Designing a minibinder for endoribonuclease YbeY

The target is endoribonuclease YbeY from Novosphingobium aromaticivorans.

Target sequence: MSAPILEMDIDPVWGDAIDWEDIASRAAEAAAKVAPELAHENLLVSVVLADDDEVHALNKQWRAKDKPTNVLSFPMLSREEVLHAAADEGAPGMLGDMILAHGVCTREAAEKGVSVETHATHLVVHGLLHLAGYDHELGEAEAEEMENLERKALALMGIADPYAVED

Starting binder: MSILELRRRLLRIFEEFKGDAERLREKITEFLNNNGFRVEDFLIVPDSEDPNRAKVMYVLFERGGIRYLVYINDRFLLMRVVQ

The two are predicted to dock like this:
């Protein structure tokens, strides 16, 4: 199964105990299974695992020109352009960038009662779907569509539904 | 020039000239202008220990009605399309 090529930069705060490149690659494979437009090796994504200060500075600088997100992702292509790039398997398609904050990810994982690895997997799937042109903030139908794909991708990896209502 | 090549060239220029922020600004602007982009805004955040050295660079530029905002530091580049 083809998936996007990930170019990764990992801040030391994430540590060496977890193979974060493997985590992100598996997330990309799962995303490609539920969103076939991502199932192409000509697609490139930059994934940055950063510290909180870097993400905070970016969020502050760009907030006036952008909307809030849990994961900062920066699409380079419109939805239509993603579909075109996927269909043209001979040409490279830079989908864009995503950046995760270690401390935010750790706190959110603790709040959800899951491992940091599991939460980061969800955030990478989420970022990839956003780069593919799905948008959680366009409306209720669009949010439901994106969340359903996230649930399906995580289920393929044996990860529980991140949007389940607790108790 | 593809977006991937543009990103790689910007990062390479940053790596080469980050030790001289005035020259870095000149080189990035020259590169973008020579490739048909128009620079709209530029911000360099200097290194706290060496004010002549660039720690972070933000560049806003445009071509063909499409605006791009680029963030570059010592480790990575982020780029977004701006409406």
């Amino acid at each position: 199964m083809s998936a996007p090529i990930l170019e990764m930069d990992i801040d030391p705060v994430w540590g060496d105990a977890i193979d974060w490149e493997d985590i992100a690659s598996r997330a990309a494979e799962a995303a490609a299974k539920v969103a076939p437009e991502l199932a192409h090796e000509n697609l490139l994504v930059s994934v940055v695992l950063a510290d909180d200060d870097e993400v905070h500075a970016l969020n502050k600088q760009w907030r006036a020109k952008d909307k809030p997100t849990n994961v900062l992702s920066f699409p380079m292509l419109s939805r239509e352009e993603v579909l075109h790039a996927a269909a043209d398997e001979g040409a490279p398609g830079m989908l864009g960038d995503m950046i995760l904050a270690h401390g935010v990810c750790t706190r959110e994982a603790a709040e959800k009662g899951v491992s940091v690895e599991t939460h980061a997997t969800h955030l990478v799937v989420h970022g990839l779907l956003h780069l593919a042109g799905y948008d959680h903030e366009l409306g209720e139908a669009e949010a439901e569509e994106m969340e359903n794909l996230e649930r399906k991708a995580l289920a393929l990896m044996g990860i529980a539904d991140p949007y389940a209502v607790e108790d | 020039m593809s977006i991937l090549e543009l990103r790689r060239r910007l990062l390479r220029i940053f790596e080469e000239f980050k030790g001289d922020a005035e020259r870095l600004r000149e080189k990035i602007t020259e590169f973008l202008n020579n490739n048909g982009f128009r620079v709209e805004d530029f911000l360099i955040v200097p290194d706290s220990e060496d004010p002549n050295r660039a720690k972070v660079m933000y560049v806003l530029f445009e071509r063909g009605g499409i605006r791009y905002l680029v963030y570059i530091n010592d480790r990575f580049l982020l780029m977004r399309v701006v409406q």

Every structure and effect on binding here is a computer prediction, not a measurement.

Design 1. Q: Does swapping binder methionine 79 to leucine strengthen the hold on the target? Met79 packs against target Met76, and its backbone hydrogen-bonds to target Asp97. A: No, predicted binding is far weaker, with no reliable pose. Branched leucine may fit poorly where flexible methionine lies, disturbing the backbone bond.

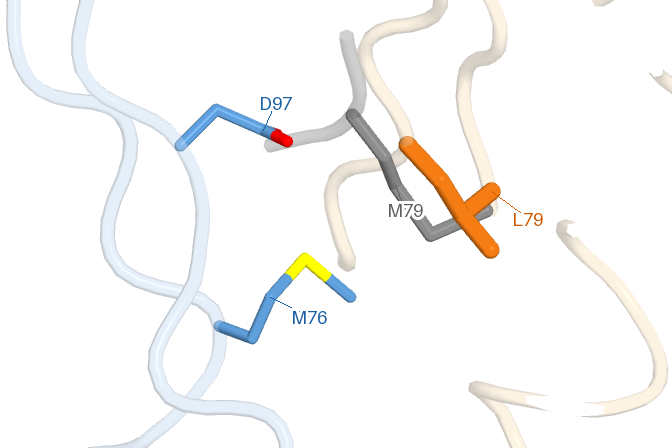
Methionine 79 to leucine near target Met76 and Asp97, with the old side chain gray, the new one orange and target residues blue. Each close-up shows one of several predicted models, with close polar atoms joined by dashes; the text counts only contacts that most of the models share.

Design 2. Q: Is affinity gained or lost with arginine 75 to phenylalanine? This binder loop residue forms salt bridges with target Asp9, Asp11 and Glu54. A: Predicted affinity falls sharply, and no convincing complex emerges. An uncharged ring probably leaves this acidic patch without a partner.

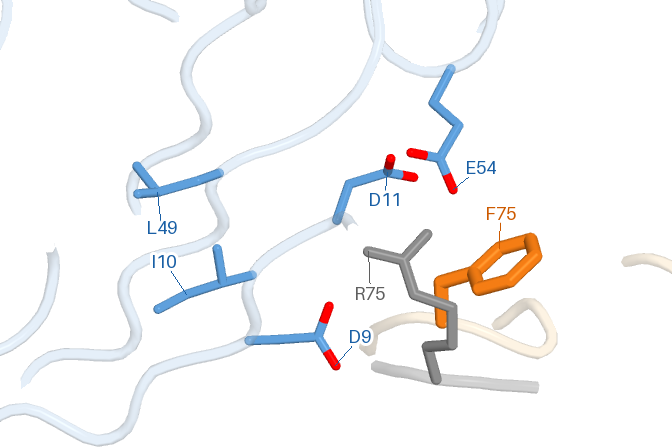
Arginine 75 to phenylalanine, overlaid on the earlier pose, near target Asp9, Asp11 and Glu54.

Design 3. Q: Where do arginine 75 to lysine and phenylalanine 76 to arginine together land relative to the baseline? Binder Arg75 pairs with the acidic patch, while Phe76 rests on target Asp9, Val48 and Ile99. A: Below it in predicted binding. Lys75 bridges only to Asp11, while Arg76 takes over Asp9 and Glu54 and touches Val48 but not Ile99. Positive charge alone seems insufficient, though either swap could be responsible.

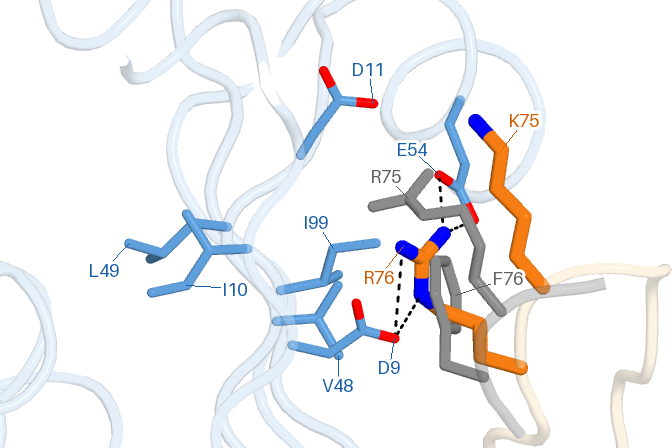
Arginine 75 to lysine and phenylalanine 76 to arginine, near target Asp9, Asp11, Val48 and Glu54.

Design 4. Q: Do arginine 7 to aspartate and arginine 75 to leucine tighten binding? Binder Arg7, in the first helix, lies against target Met94 and forms a salt bridge with Asp97; Arg75 faces the acidic patch. A: No, modelled binding weakens greatly, leaving no dependable pose. Both swaps remove a partner for target acids, and Asp7 may also repel Asp97.

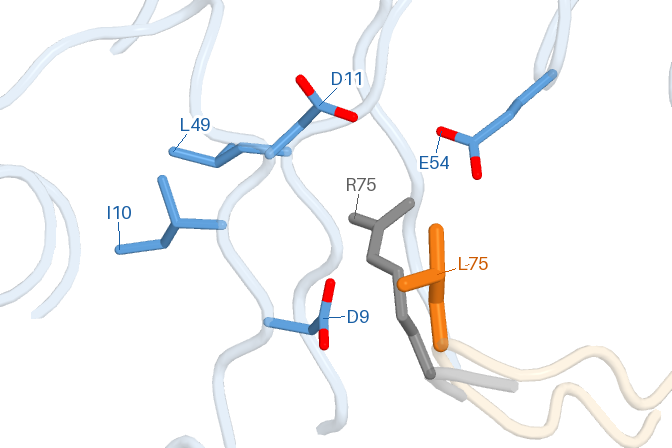
Arginine 75 to leucine, overlaid on the earlier pose, near target Asp9, Asp11 and Glu54.

Design 5. Q: Does the binder gain or lose affinity with leucine 69 to histidine and arginine 80 to glutamine? Both strand residues touch target Trp62, and Arg80 also meets Phe74. A: It gains predicted affinity and becomes the baseline. His69 and Gln80 keep the same partners, while binder Arg8 loses its salt bridge to target Glu7. These contacts do not explain the gain, and neither swap can be credited alone.

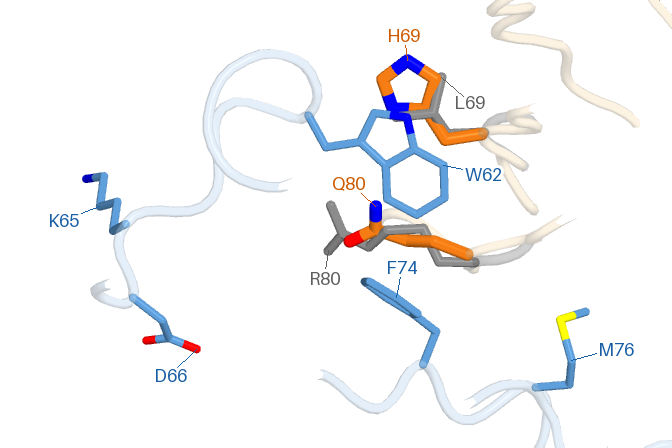
Leucine 69 to histidine and arginine 80 to glutamine, near target Trp62 and Phe74.

Design 6. Q: How does leucine 78 to phenylalanine compare with the new baseline? Binder Leu78 sits on the last strand against target Leu58, Asp97 and Ile99. A: It lands far below in predicted binding, without a trustworthy pose. The ring is probably too bulky for this spot.

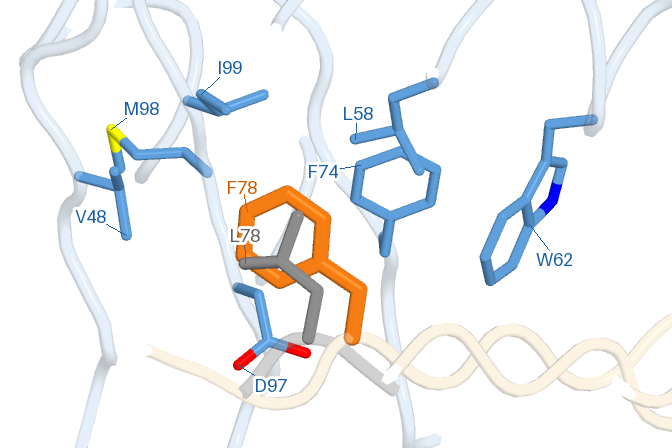
Leucine 78 to phenylalanine, near target Leu58, Asp97 and Ile99.

Design 7. Q: Does arginine 75 to glutamate strengthen the grip? Binder Arg75 still bridges to target Asp9, Asp11 and Glu54. A: No, computed binding is much weaker, and no credible pose remains. A negative charge among these acids is likely repelled.

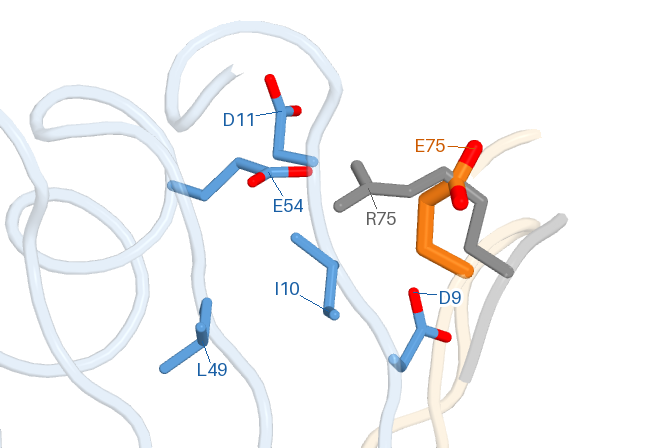
Arginine 75 to glutamate, near target Asp9, Asp11 and Glu54.

Design 8. Q: Does phenylalanine 76 to histidine raise or lower affinity? Binder Phe76 contacts target Asp9, Val48 and Ile99. A: Predicted affinity rises, and His76 joins the baseline. It still packs against Asp9 and Val48 and adds hydrogen bonds to Asp9 and Glu54. Binder Tyr71 and Asn73 also bond to Glu54, while Arg75 gives up Asp11 and Glu54. A compact polar ring seems to suit this border between acidic and greasy surface.

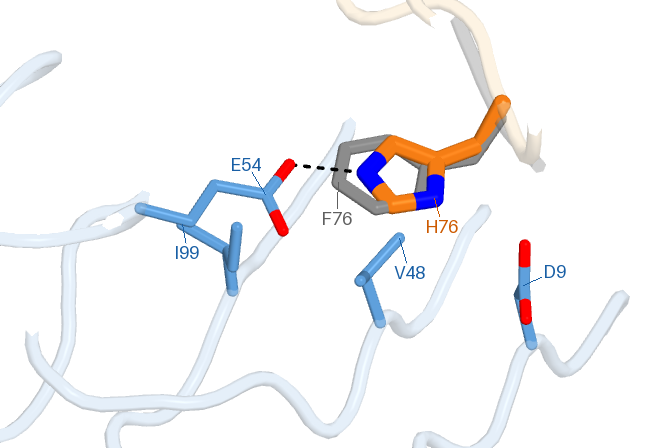
Phenylalanine 76 to histidine, near target Asp9, Val48, Glu54 and Ile99.

Design 9. Q: Where does leucine 4 to phenylalanine land? Binder Leu4, in the first helix, touches target Leu44, Pro92 and Met94. A: On par with the baseline in predicted binding, so Leu4 stays. Phe4 keeps those contacts and adds target Gly93, suggesting room for either hydrophobic side chain.

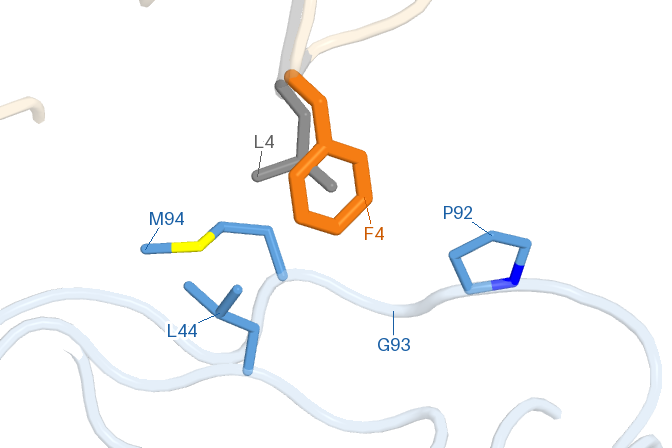
Leucine 4 to phenylalanine, near target Leu44, Pro92, Gly93 and Met94.

Design 10. Q: Do threonine 29 to serine and glutamine 83 to asparagine strengthen binding? Neither binder residue, in the second helix and at the chain's end respectively, steadily touches the target. A: No, predicted binding stays roughly where it was, and the baseline stands. The replacements make no lasting contact either, which probably explains why.

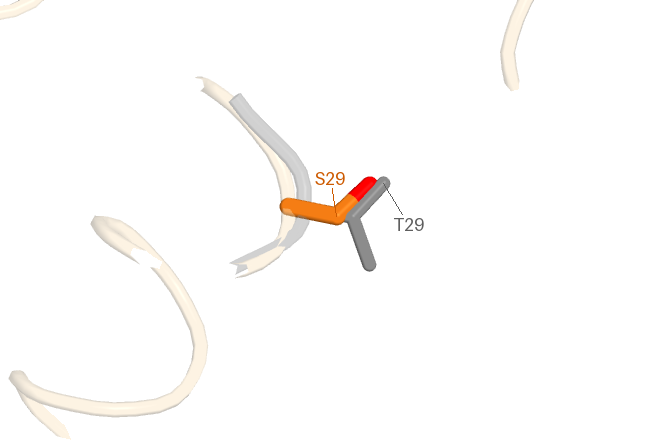
Threonine 29 to serine, with no target residue close enough to draw.

Design 11. Q: Is affinity gained or lost with tyrosine 71 to arginine and valine 81 to leucine? Binder Tyr71 hydrogen-bonds to target Glu54 and lies against Leu58 and Trp62; Val81 touches Met76. A: Neither; predicted affinity is about the same, and the swaps are not kept. The binder adopts a different pose, with Arg71 bridging to target Asp9 and Glu54 and touching Val48, and Leu81 meeting Met94. New salt bridges may merely offset lost packing.

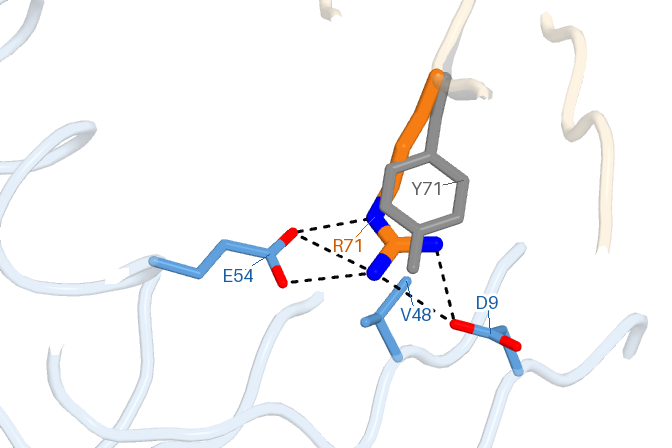
Tyrosine 71 to arginine, with the old binder overlaid on the new pose, near target Asp9, Val48 and Glu54.

Design 12. Q: Where does isoleucine 66 to arginine stand against the baseline? Binder Ile66, on the third strand, has no stable target contact. A: About level in modelled binding, so Ile66 remains. Arg66 forms a salt bridge with target Glu81, but a pairing at the rim may be too exposed to water to add much.

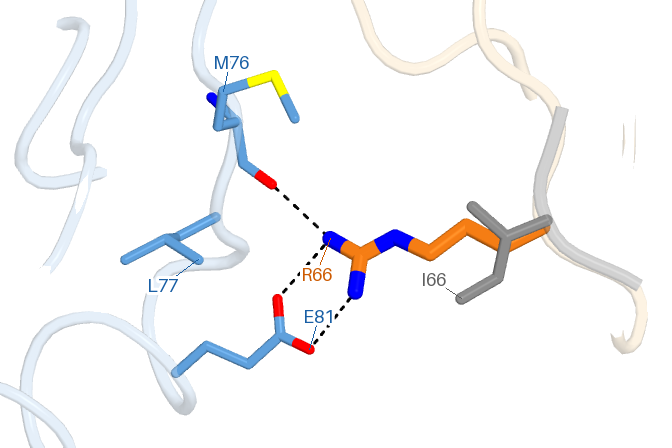
Isoleucine 66 to arginine, near target Met76, Leu77 and Glu81.

Design 13. Q: Do arginine 7 to valine and glutamine 80 to glutamate improve the hold? Binder Arg7 engages target Met94 and Asp97, and Gln80 lies against Trp62 and Phe74. A: No, predicted binding is far weaker, with no reliable placement. Val7 cannot form the salt bridge, and Glu80 brings negative charge to an acidic target; either or both may be responsible.

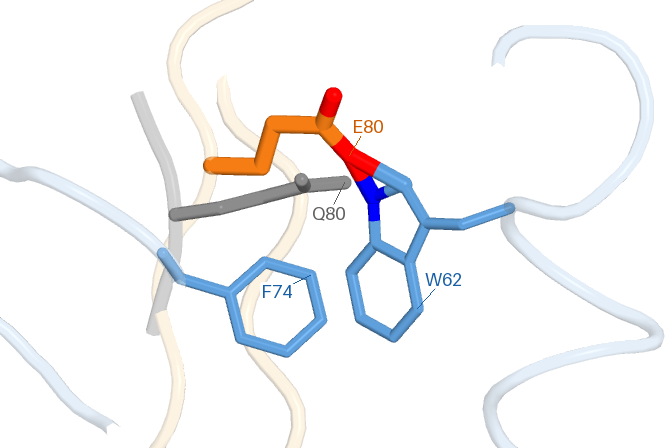
Glutamine 80 to glutamate, near target Trp62 and Phe74.

Design 14. Q: Does tyrosine 58 to phenylalanine gain or lose affinity? Binder Tyr58, on the second strand, packs against target Gln61 and Trp62. A: It loses predicted affinity, so Tyr58 stays. Phe58 touches the same residues; the hydroxyl seems to matter, but the contacts do not show why.

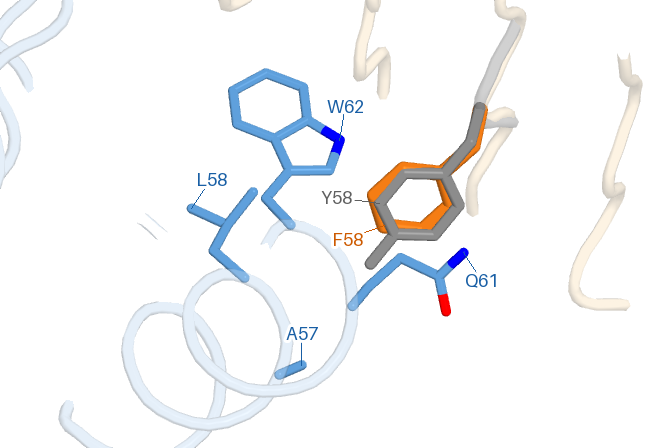
Tyrosine 58 to phenylalanine, near target Gln61 and Trp62.

Design 15. Q: Where does arginine 7 to tyrosine land? Binder Arg7 rests on target Met94 and pairs with Asp97. A: Far below the baseline in predicted binding, with no convincing pose. This swap stands alone, supporting the inference that the site needs arginine's charge or shape.

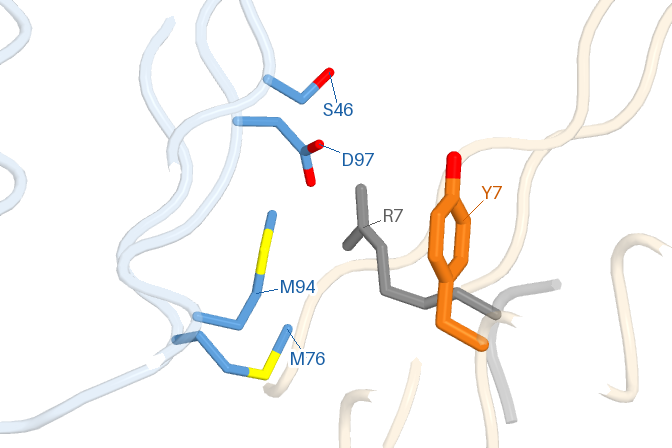
Arginine 7 to tyrosine, overlaid on the earlier pose, near target Met94 and Asp97.

The best overall is design 8, carrying His69, His76 and Gln80. Its interface is confidently modelled, and its predicted binding is far better than the starting binder's.

Final binder: MSILELRRRLLRIFEEFKGDAERLREKITEFLNNNGFRVEDFLIVPDSEDPNRAKVMYVLFERGGIRYHVYINDRHLLMQVVQ

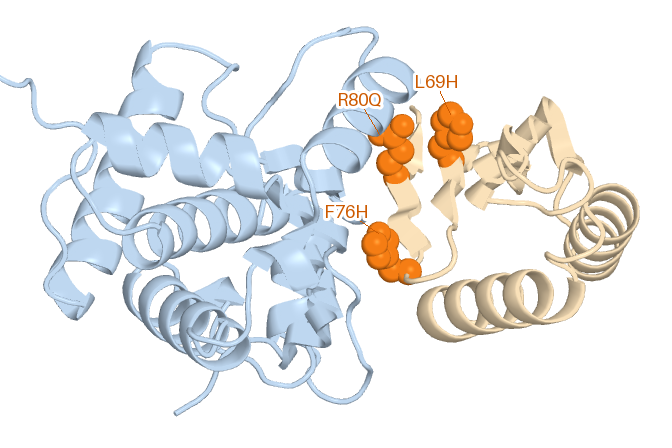
The final complex, with the target pale blue, the binder pale orange and side chains changed from the start as orange spheres.

The predictions favor a binder that answers this target's acids precisely: Arg7 for target Asp97, Arg75 for Asp9, and His76, Tyr71 and Asn73 hydrogen-bonding to Glu54. On the last strand they favor the binder's Leu78 against target Leu58 and Ile99, and flexible Met79 against Met76, with its backbone bonded to Asp97. Around target Trp62, they favor binder Tyr58 along with the polar pair His69 and Gln80, while binder position 4 accepts leucine or phenylalanine. They argue against replacing either arginine, enlarging Leu78, putting leucine at 79 or removing Tyr58's hydroxyl. Acidic swaps at the interface appear only in designs predicted to bind far worse, and extra contacts at the rim bring no clear computed gain.